# Design review: a minibinder for a DUF4250 protein

The target is a DUF4250 domain-containing protein from Verrucomicrobiae.

Target sequence: MNLRAFETIHPDLLPGLVNTSLRNDCEDLEDLCRTHDLDQEFVEARLGELGYAYVEGLRQFRQSPINRTGDSLPLRPSTDSTSQ

Starting binder: SRLERLRAARLFLEEVRRISDQLVRLGKEQGLSPGDDFKDFAEDSLAVIERRAAGFSPEARRAIKRSFIMIVRKHYPKVALDMLNN

Backbone model:
Amino acid sequence: MNLRAFETIHPDLLPGLVNTSLRNDCEDLEDLCRTHDLDQEFVEARLGELGYAYVEGLRQFRQSPINRTGDSLPLRPSTDSTSQ
Amino acid sequence: SRLERLRAARLFLEEVRRISDQLVRLGKEQGLSPGDDFKDFAEDSLAVIERRAAGFSPEARRAIKRSFIMIVRKHYPKVALDMLNN
């Protein structure tokens, strides 16, 4: 799967496809990006817009259960991620 | 306005049908196992859809979720049952 396949895929399906590839084809996010010739920052940003963040311990993207400000979870230190 | 919200929900329901059709097509094309890989793919996709539907009425949100699950059921009935239990 490469970047051109992502253009034909509805954006709402991307988190599930990335997680499936991480489980089936790739060892971690770095491996996935190398295998598919993707920019890791781009993948993280694109999935972040959908509310998904990469969890290294799980080697999966997971949706934040709190989506108020999009960055302040009760369990994490507050980091200013004001996006325009 | 309420009318604009209702129209938006109907348009999004049509979009969800297209998303669900592509989900199933990709699951088959990629050879995903039904019980684990496709289930996780479908659950992640539904979560994104539900986030987009958060501003709609409870009735519209239920219709959207049902529409998604009904399409999954046609091709992956065991996965649809698991989604109803979760």
């Amino acid at each position: 799967m490469n970047l051109r396949a992502f253009e034909t895929i509805h954006p709402d399906l991307l988190p599930g496809l990335v997680n499936t590839s991480l489980r089936n084809d790739c060892e971690d996010l770095e491996d996935l990006c190398r295998t598919h010739d993707l920019d890791q920052e781009f993948v993280e940003a694109r999935l972040g817009e959908l509310g998904y963040a990469y969890v290294e311990g799980l080697r999966q993207f997971r949706q934040s259960p709190i989506n108020r400000t999009g960055d302040s979870l009760p369990l994490r230190p507050s980091t200013d991620s004001t996006s325009q | 306005s309420r009318l604009e919200r209702l129209r938006a929900a109907r348009l999004f329901l049509e979009e969800v049908r297209r998303i669900s059709d592509q989900l199933v097509r990709l699951g088959k094309e990629q050879g995903l196992s039904p019980g684990d890989d496709f289930k996780d793919f479908a659950e992640d996709s539904l979560a994104v859809i539900e986030r987009r539907a958060a501003g709609f009425s409870p009735e519209a949100r239920r219709a959207i979720k049902r529409s998604f699950i009904m399409i999954v059921r046609k091709h992956y009935p065991k996965v649809a049952l698991d989604m109803l239990n979760n």

All structures and effects on binding here are a prediction model's presumably reasonable guesses, and none has been measured.

## Around target Leu13 and Gly16

The first variant changes binder leucine 23 to phenylalanine, phenylalanine 41 to aspartate and aspartate 44 to asparagine. It is predicted to bind far less tightly than the template, meaning the best design so far, here the starting one. In the template, Leu23 touches target Leu13, Phe41 covers target Leu13, Gly16 and Leu17, and Asp44 lies against target Gly16. The variant has no reliable placement. A charge on this nonpolar patch is a plausible cause, but the mutations cannot be separated.

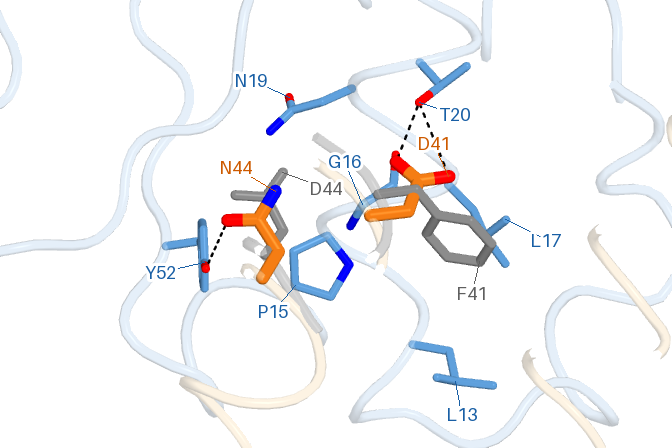
Phenylalanine 41 to aspartate and aspartate 44 to asparagine near target Leu13, Gly16 and Leu17, with old side chains gray, new ones orange and target residues blue. Each close-up shows one of several predicted models, with close polar atoms joined by dashes; only those that persist from model to model count as bonds in the text.

With binder glutamine 30 to leucine, phenylalanine 41 to asparagine and alanine 47 to isoleucine, predicted affinity goes down. Asn41 hydrogen-bonds to target Thr20 and the Gly16 backbone but gives up the ring's contacts with target Leu13 and Leu17. Leu30 only grazes target Met1, and Ile47 rests against target Gln63 where alanine made a backbone hydrogen bond. The new polar contacts may not repay the lost nonpolar cover.

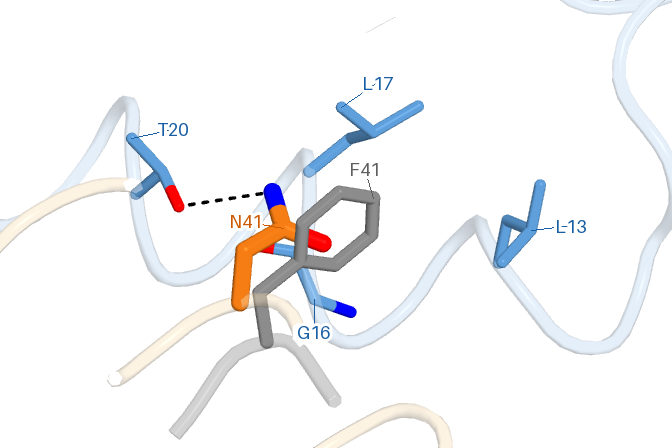
Phenylalanine 41 to asparagine, with target Leu13, Gly16, Leu17 and Thr20.

Think of binder glutamine 22 to tyrosine as a predicted downgrade to binding. Glutamine hydrogen-bonds to the target backbone at Thr8 and His10 while touching target Leu13. Tyrosine keeps only the leucine contact, and binder Ile19 comes away from target Asp12. The rigid ring probably cannot put a polar group where this loop's backbone can use it.

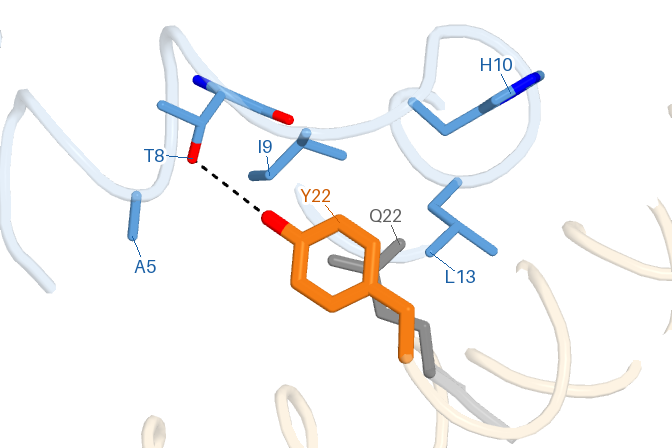
Glutamine 22 to tyrosine beside target Thr8, His10 and Leu13.

According to the prediction, changing binder leucine 23 to arginine makes binding far worse than the template's. Leucine sits against target Leu13, whereas the variant finds no dependable binding position. Since this mutation comes alone, the loss belongs to it, presumably because a long, charged side chain suits that nonpolar contact poorly.

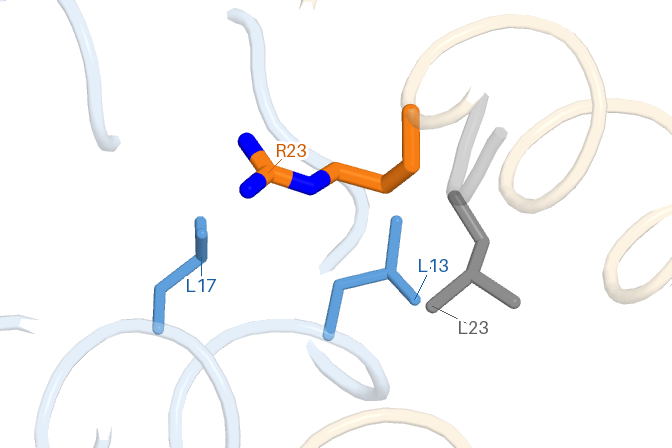
Leucine 23 to arginine, laid onto the template's pose, with target Leu13 and Leu17.

The variant with binder isoleucine 19 to phenylalanine, leucine 23 to isoleucine and phenylalanine 41 to leucine is modelled as binding far less tightly than the template. The original residues all meet target Leu13, and Ile19 also touches target His10 and Asp12. The new complex is too uncertain to read contacts from. Every replacement is hydrophobic, which suggests that shape matters here as well.

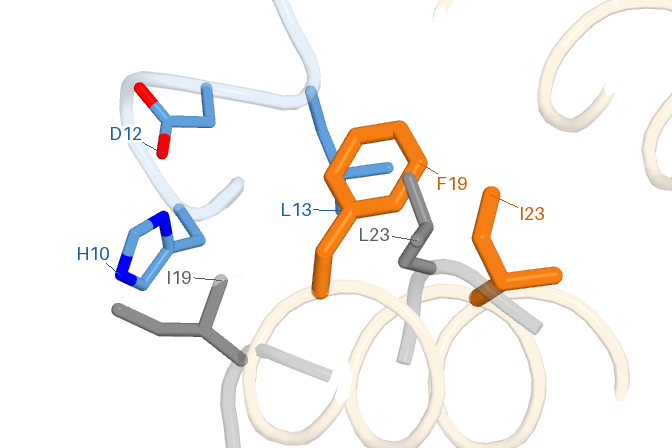
Isoleucine 19 to phenylalanine and leucine 23 to isoleucine, with target His10, Asp12 and Leu13.

With binder glutamine 22 to phenylalanine, glutamine 30 to tryptophan and aspartate 40 to glutamate, computed affinity falls. Trp30 keeps target Met1 and adds target Leu17, while Glu40 preserves the salt bridge to target Arg23. Phe22 forfeits the hydrogen bonds to the target's Thr8 and His10 backbone, and binder Arg51 loses its bond to target Ser64. The resemblance to the tyrosine variant makes position 22 the likeliest cause.

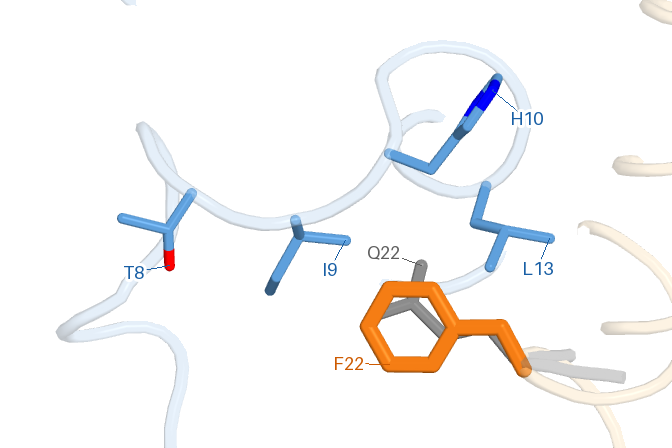
Glutamine 22 to phenylalanine beside target Thr8, Ile9, His10 and Leu13.

## Target Leu17, Thr20 and the N-terminus

Think of binder phenylalanine 41 to valine with arginine 51 to asparagine as a predicted upgrade, and both mutations enter the template. Val41 leaves target Leu13, keeps Gly16 and Leu17, and gains Thr20. Asn51 only brushes target Gln63, which arginine lay against. Elsewhere, binder Gln22, Gln30 and Asp37 gain contact with target Ile9, Asn2 and Thr20, respectively. The smaller valine may let the helices settle together differently, though neither mutation is tested alone.

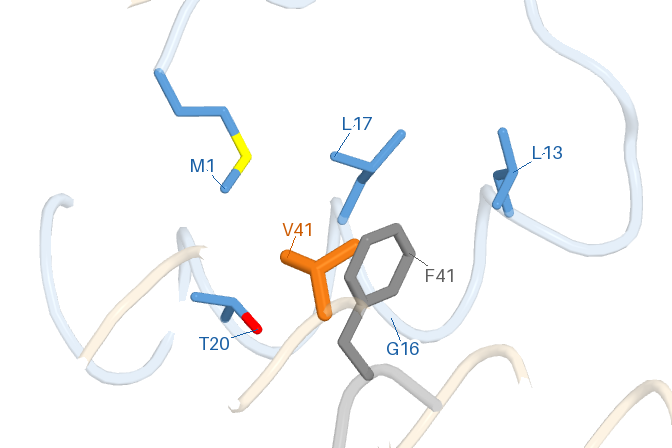
Phenylalanine 41 to valine, with target Leu13, Gly16, Leu17 and Thr20.

The variant with binder leucine 26 to isoleucine is predicted to bind better than the template, and takes its place. Leucine touches target Ile9, while isoleucine reaches both Ile9 and Leu17. Moving the branch closer to the backbone apparently lets a side chain of the same size span the target's loop and helix.

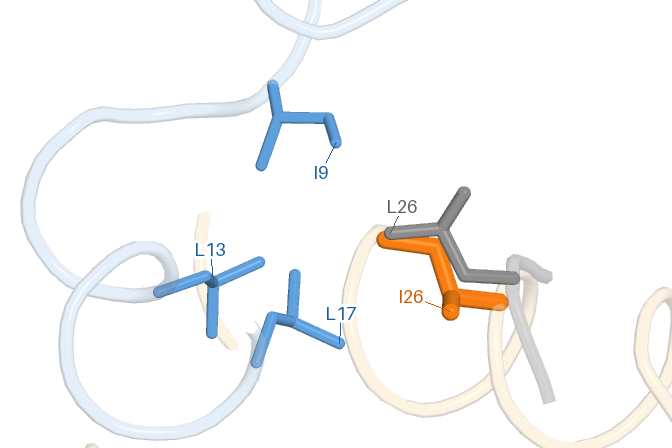
Leucine 26 to isoleucine among target Ile9, Leu13 and Leu17.

With binder glutamine 30 to methionine and aspartate 37 to histidine, the modelled complex is less tight than the template's. Met30 touches target Met1 but gives up glutamine's hydrogen bond to the target Asn2 backbone. His37 still bonds to target Asn24 but no longer rests on Thr20, and binder Glu15 loses its packing against target His10. These losses may outweigh a new contact between binder Ser45 and target Leu13.

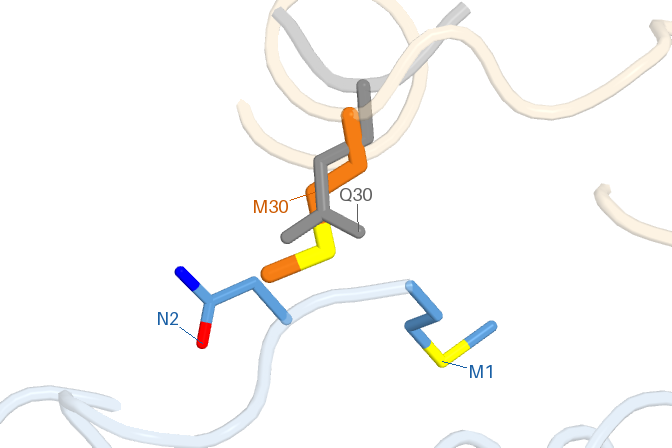
Glutamine 30 to methionine beside target Met1 and Asn2.

## Target His10, Asp12 and the strand residues

With binder glutamine 22 to glutamate, valine 24 to isoleucine and valine 48 to alanine, predicted affinity drops sharply. Val48 nestles against target Asp12, Pro15 and Tyr52, a patch that alanine hardly reaches. Glu22 keeps the backbone hydrogen bond to target His10 but loses the one to Thr8, and binder position 24 has no lasting contact in either form. Underfilling at position 48 is a reasonable explanation, although it is not isolated.

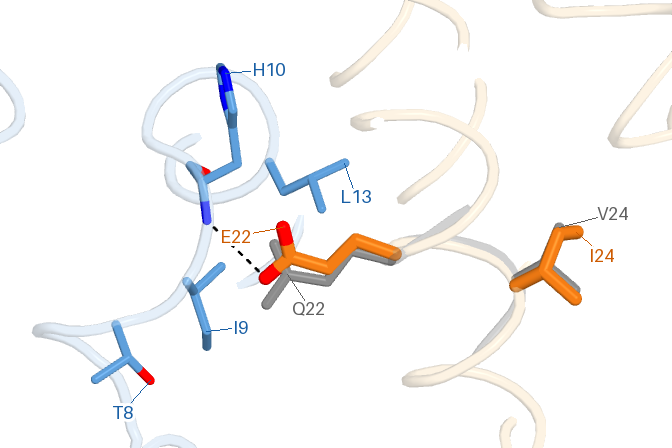
Glutamine 22 to glutamate and valine 24 to isoleucine, with target Thr8, His10 and Leu13.

Binder aspartate 37 to glutamine, isoleucine 49 to histidine and asparagine 51 to glutamine amount to a predicted downgrade. His49 and Gln51 turn glancing contacts into hydrogen bonds with target Asp12 and Gln63, respectively. Gln37 stays on target Thr20 but loses the bond to Asn24. Added hydrogen bonds need not help, perhaps because polar groups must shed water to form them.

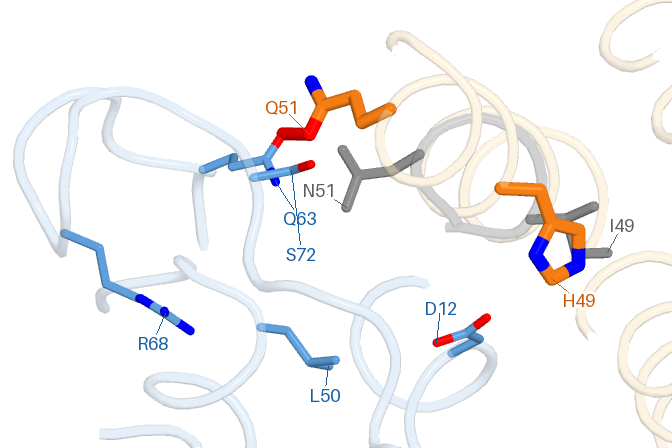
Asparagine 51 to glutamine and isoleucine 49 to histidine near target Asp12 and Gln63.

According to the prediction, the variant with binder aspartate 21 to histidine, glutamine 22 to glutamate and aspartate 44 to glycine binds better than the template, so all three are carried forward. Position 21 makes no lasting contact either way, and Glu22 again holds the target His10 backbone while releasing Thr8. Gly44 only skims target Gly16, where aspartate rested, while binder Asp40 and Ser45 gain target Thr20 and Leu13. Removing a side chain may allow a closer fit, but the credit cannot be divided. Glutamate's presence here also points the earlier sharp drop toward Ala48.

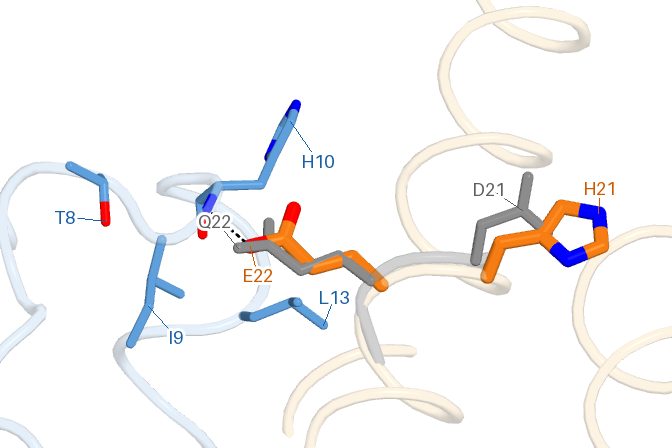
Glutamine 22 to glutamate and aspartate 21 to histidine, with target Thr8, Ile9, His10 and Leu13.

## The target helix from Asp12 to Asn24 and its flanks

The variant with binder leucine 23 to alanine, aspartate 40 to glycine and serine 45 to alanine is expected to bind about as tightly as the template, which stays unchanged. Ala23 scarcely reaches target Leu13, though Ala45 maintains contact with it. Gly40 only grazes target Thr20, and binder Val41 loses target Gly16 and Thr20. In possible compensation, binder Leu32 meets target Met1 and binder Asp36 makes a backbone hydrogen bond to target Asn24. In this combination, a small residue at position 23 is tolerated.

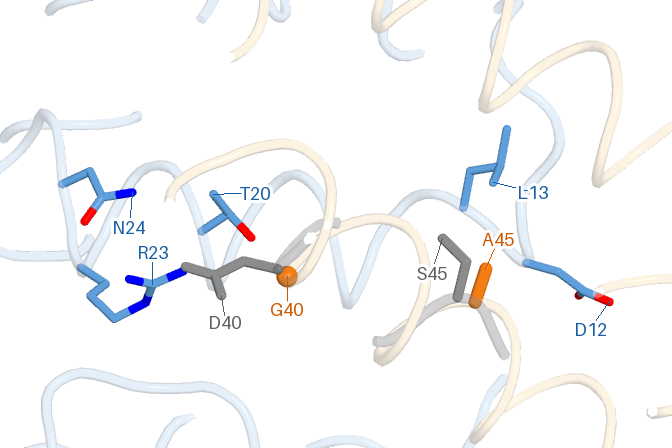
Aspartate 40 to glycine and serine 45 to alanine, with target Leu13, Thr20 and Arg23.

With binder leucine 23 to tyrosine and arginine 52 to lysine, modelled affinity falls steeply. Lysine preserves arginine's packing and salt bridge with target Asp12. Despite its size, Tyr23 makes only faint contact with target Leu13, and binder Asp40 leaves target Thr20. Tyrosine is the stronger suspect, given the earlier variants with phenylalanine or arginine there, but lysine is not cleared.

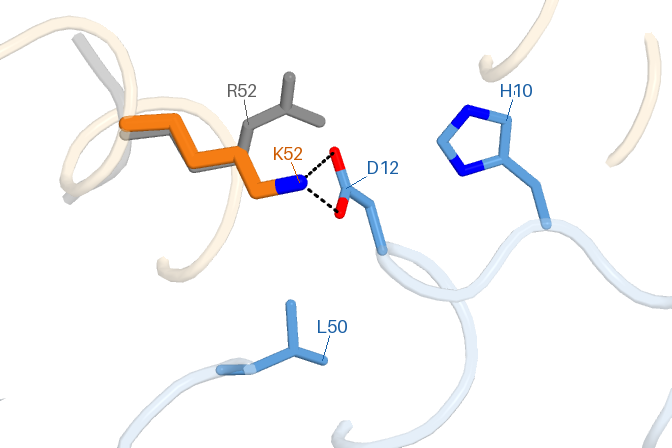
Arginine 52 to lysine near target His10, Asp12 and Leu50.

Think of binder phenylalanine 12 to tryptophan with asparagine 51 to aspartate as a downgrade in predicted binding. Either ring at position 12 merely brushes target Asp12. Asp51 adds a hydrogen bond to the existing contact with target Gln63, but the binder shifts and its Ser45 loses target Leu13. The local contacts do not explain the shift or show which mutation is responsible.

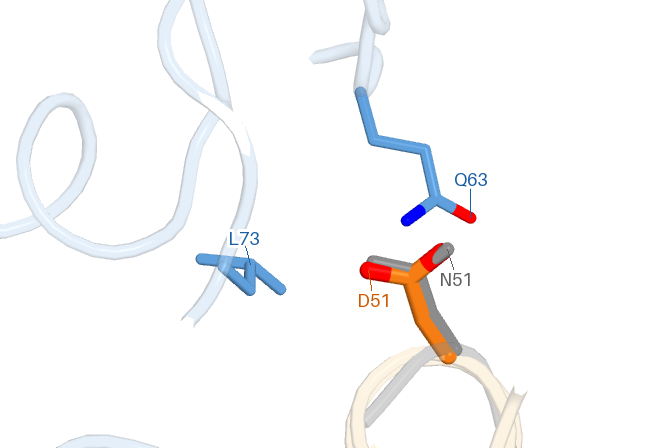
Asparagine 51 to aspartate near target Gln63 and Leu73, with the old binder laid onto the new pose.

The variant with binder glutamate 22 to glycine, leucine 23 to isoleucine and aspartate 40 to histidine is predicted to bind far worse than the template. It cannot be placed with confidence, so the fate of the old contacts with target His10, Leu13 and Thr20 is unclear. Glycine has no side chain to bond with the loop and tends to destabilize helices. Ile23 may also contribute, since it appeared in an earlier variant that could not be placed.

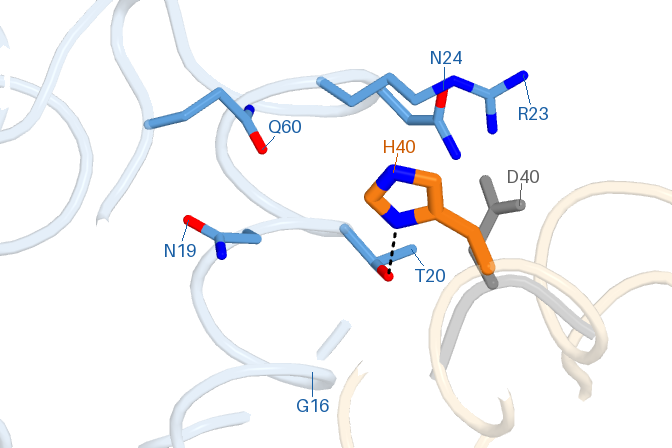
Aspartate 40 to histidine, with target Thr20, Arg23 and Asn24.

With binder arginine 52 to tyrosine, the computed complex is far less tight than the template's. Arginine lies against target Asp12 and forms a salt bridge with it. The neutral tyrosine instead touches target Pro74 and Arg76, near the C-terminus. This single mutation suggests that the charge pair is an anchor that those contacts cannot replace.

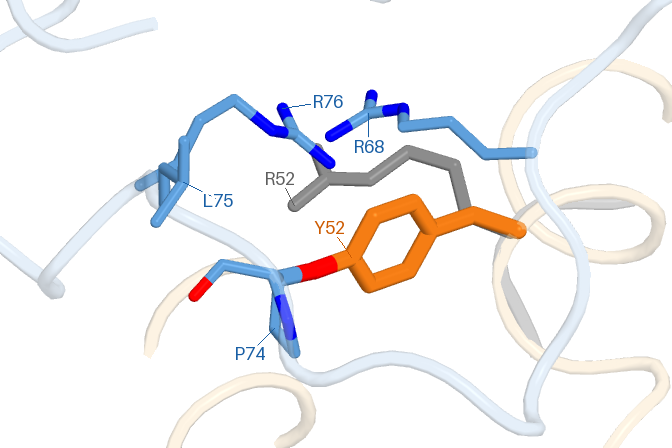
Arginine 52 to tyrosine near target Pro74 and Arg76, with the old binder laid onto the new pose.

With binder glutamate 22 to histidine and aspartate 40 to serine, predicted affinity holds about steady, and the template is kept. His22 retains the backbone hydrogen bond to target His10 and the contact with Leu13, and adds Ile9. Ser40 stays against target Thr20 and hydrogen-bonds to it and to target Arg23, with no clear net gain. A ring at position 22 thus seems acceptable if it can still bond to the loop.

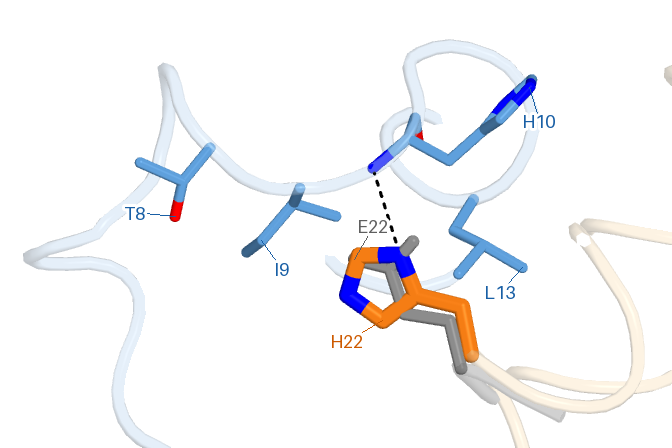
Glutamate 22 to histidine beside target Thr8, Ile9, His10 and Leu13.

## The whole interface

The best design is predicted to bind far better than the start. It carries aspartate 21 to histidine, glutamine 22 to glutamate, leucine 26 to isoleucine, phenylalanine 41 to valine, aspartate 44 to glycine and arginine 51 to asparagine.

Final binder: SRLERLRAARLFLEEVRRISHELVRIGKEQGLSPGDDFKDVAEGSLAVIENRAAGFSPEARRAIKRSFIMIVRKHYPKVALDMLNN

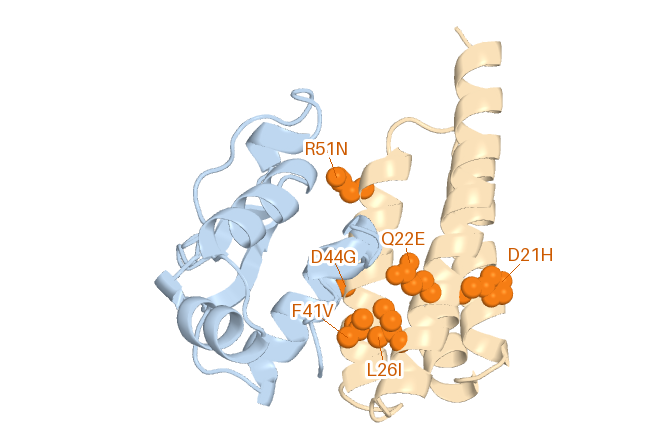
The final complex, with the target pale blue, the binder pale orange and side chains that differ from the start as orange spheres.

The predictions favor compact nonpolar side chains at the center: binder Ile19 and Leu23 on target Leu13, Ile26 across target Ile9 and Leu17, Val41 on target Gly16, Leu17 and Thr20, and Val48 against target Pro15 and Tyr52. Only Ile26 is an isolated gain, since Val41 and Gly44 each arrive with other mutations.

Around that center, they favor a positive charge at binder position 52 facing target Asp12, with arginine the supported choice. Position 22 does best with a side chain that hydrogen-bonds to the target His10 backbone, as glutamine, glutamate and histidine do. The bonds from binder Gln30 and Asp37 to target Asn2 and Asn24 look worth keeping, while position 40 appears more forgiving.

The clearest things to avoid in the binder are arginine at 23 and tyrosine at 22 or 52. Combined mutations also cast doubt on aromatics or isoleucine at 23, phenylalanine or glycine at 22, polar residues at 41 and alanine at 48. Neither variant that adds a hydrogen bond to target Gln63 improves predicted binding.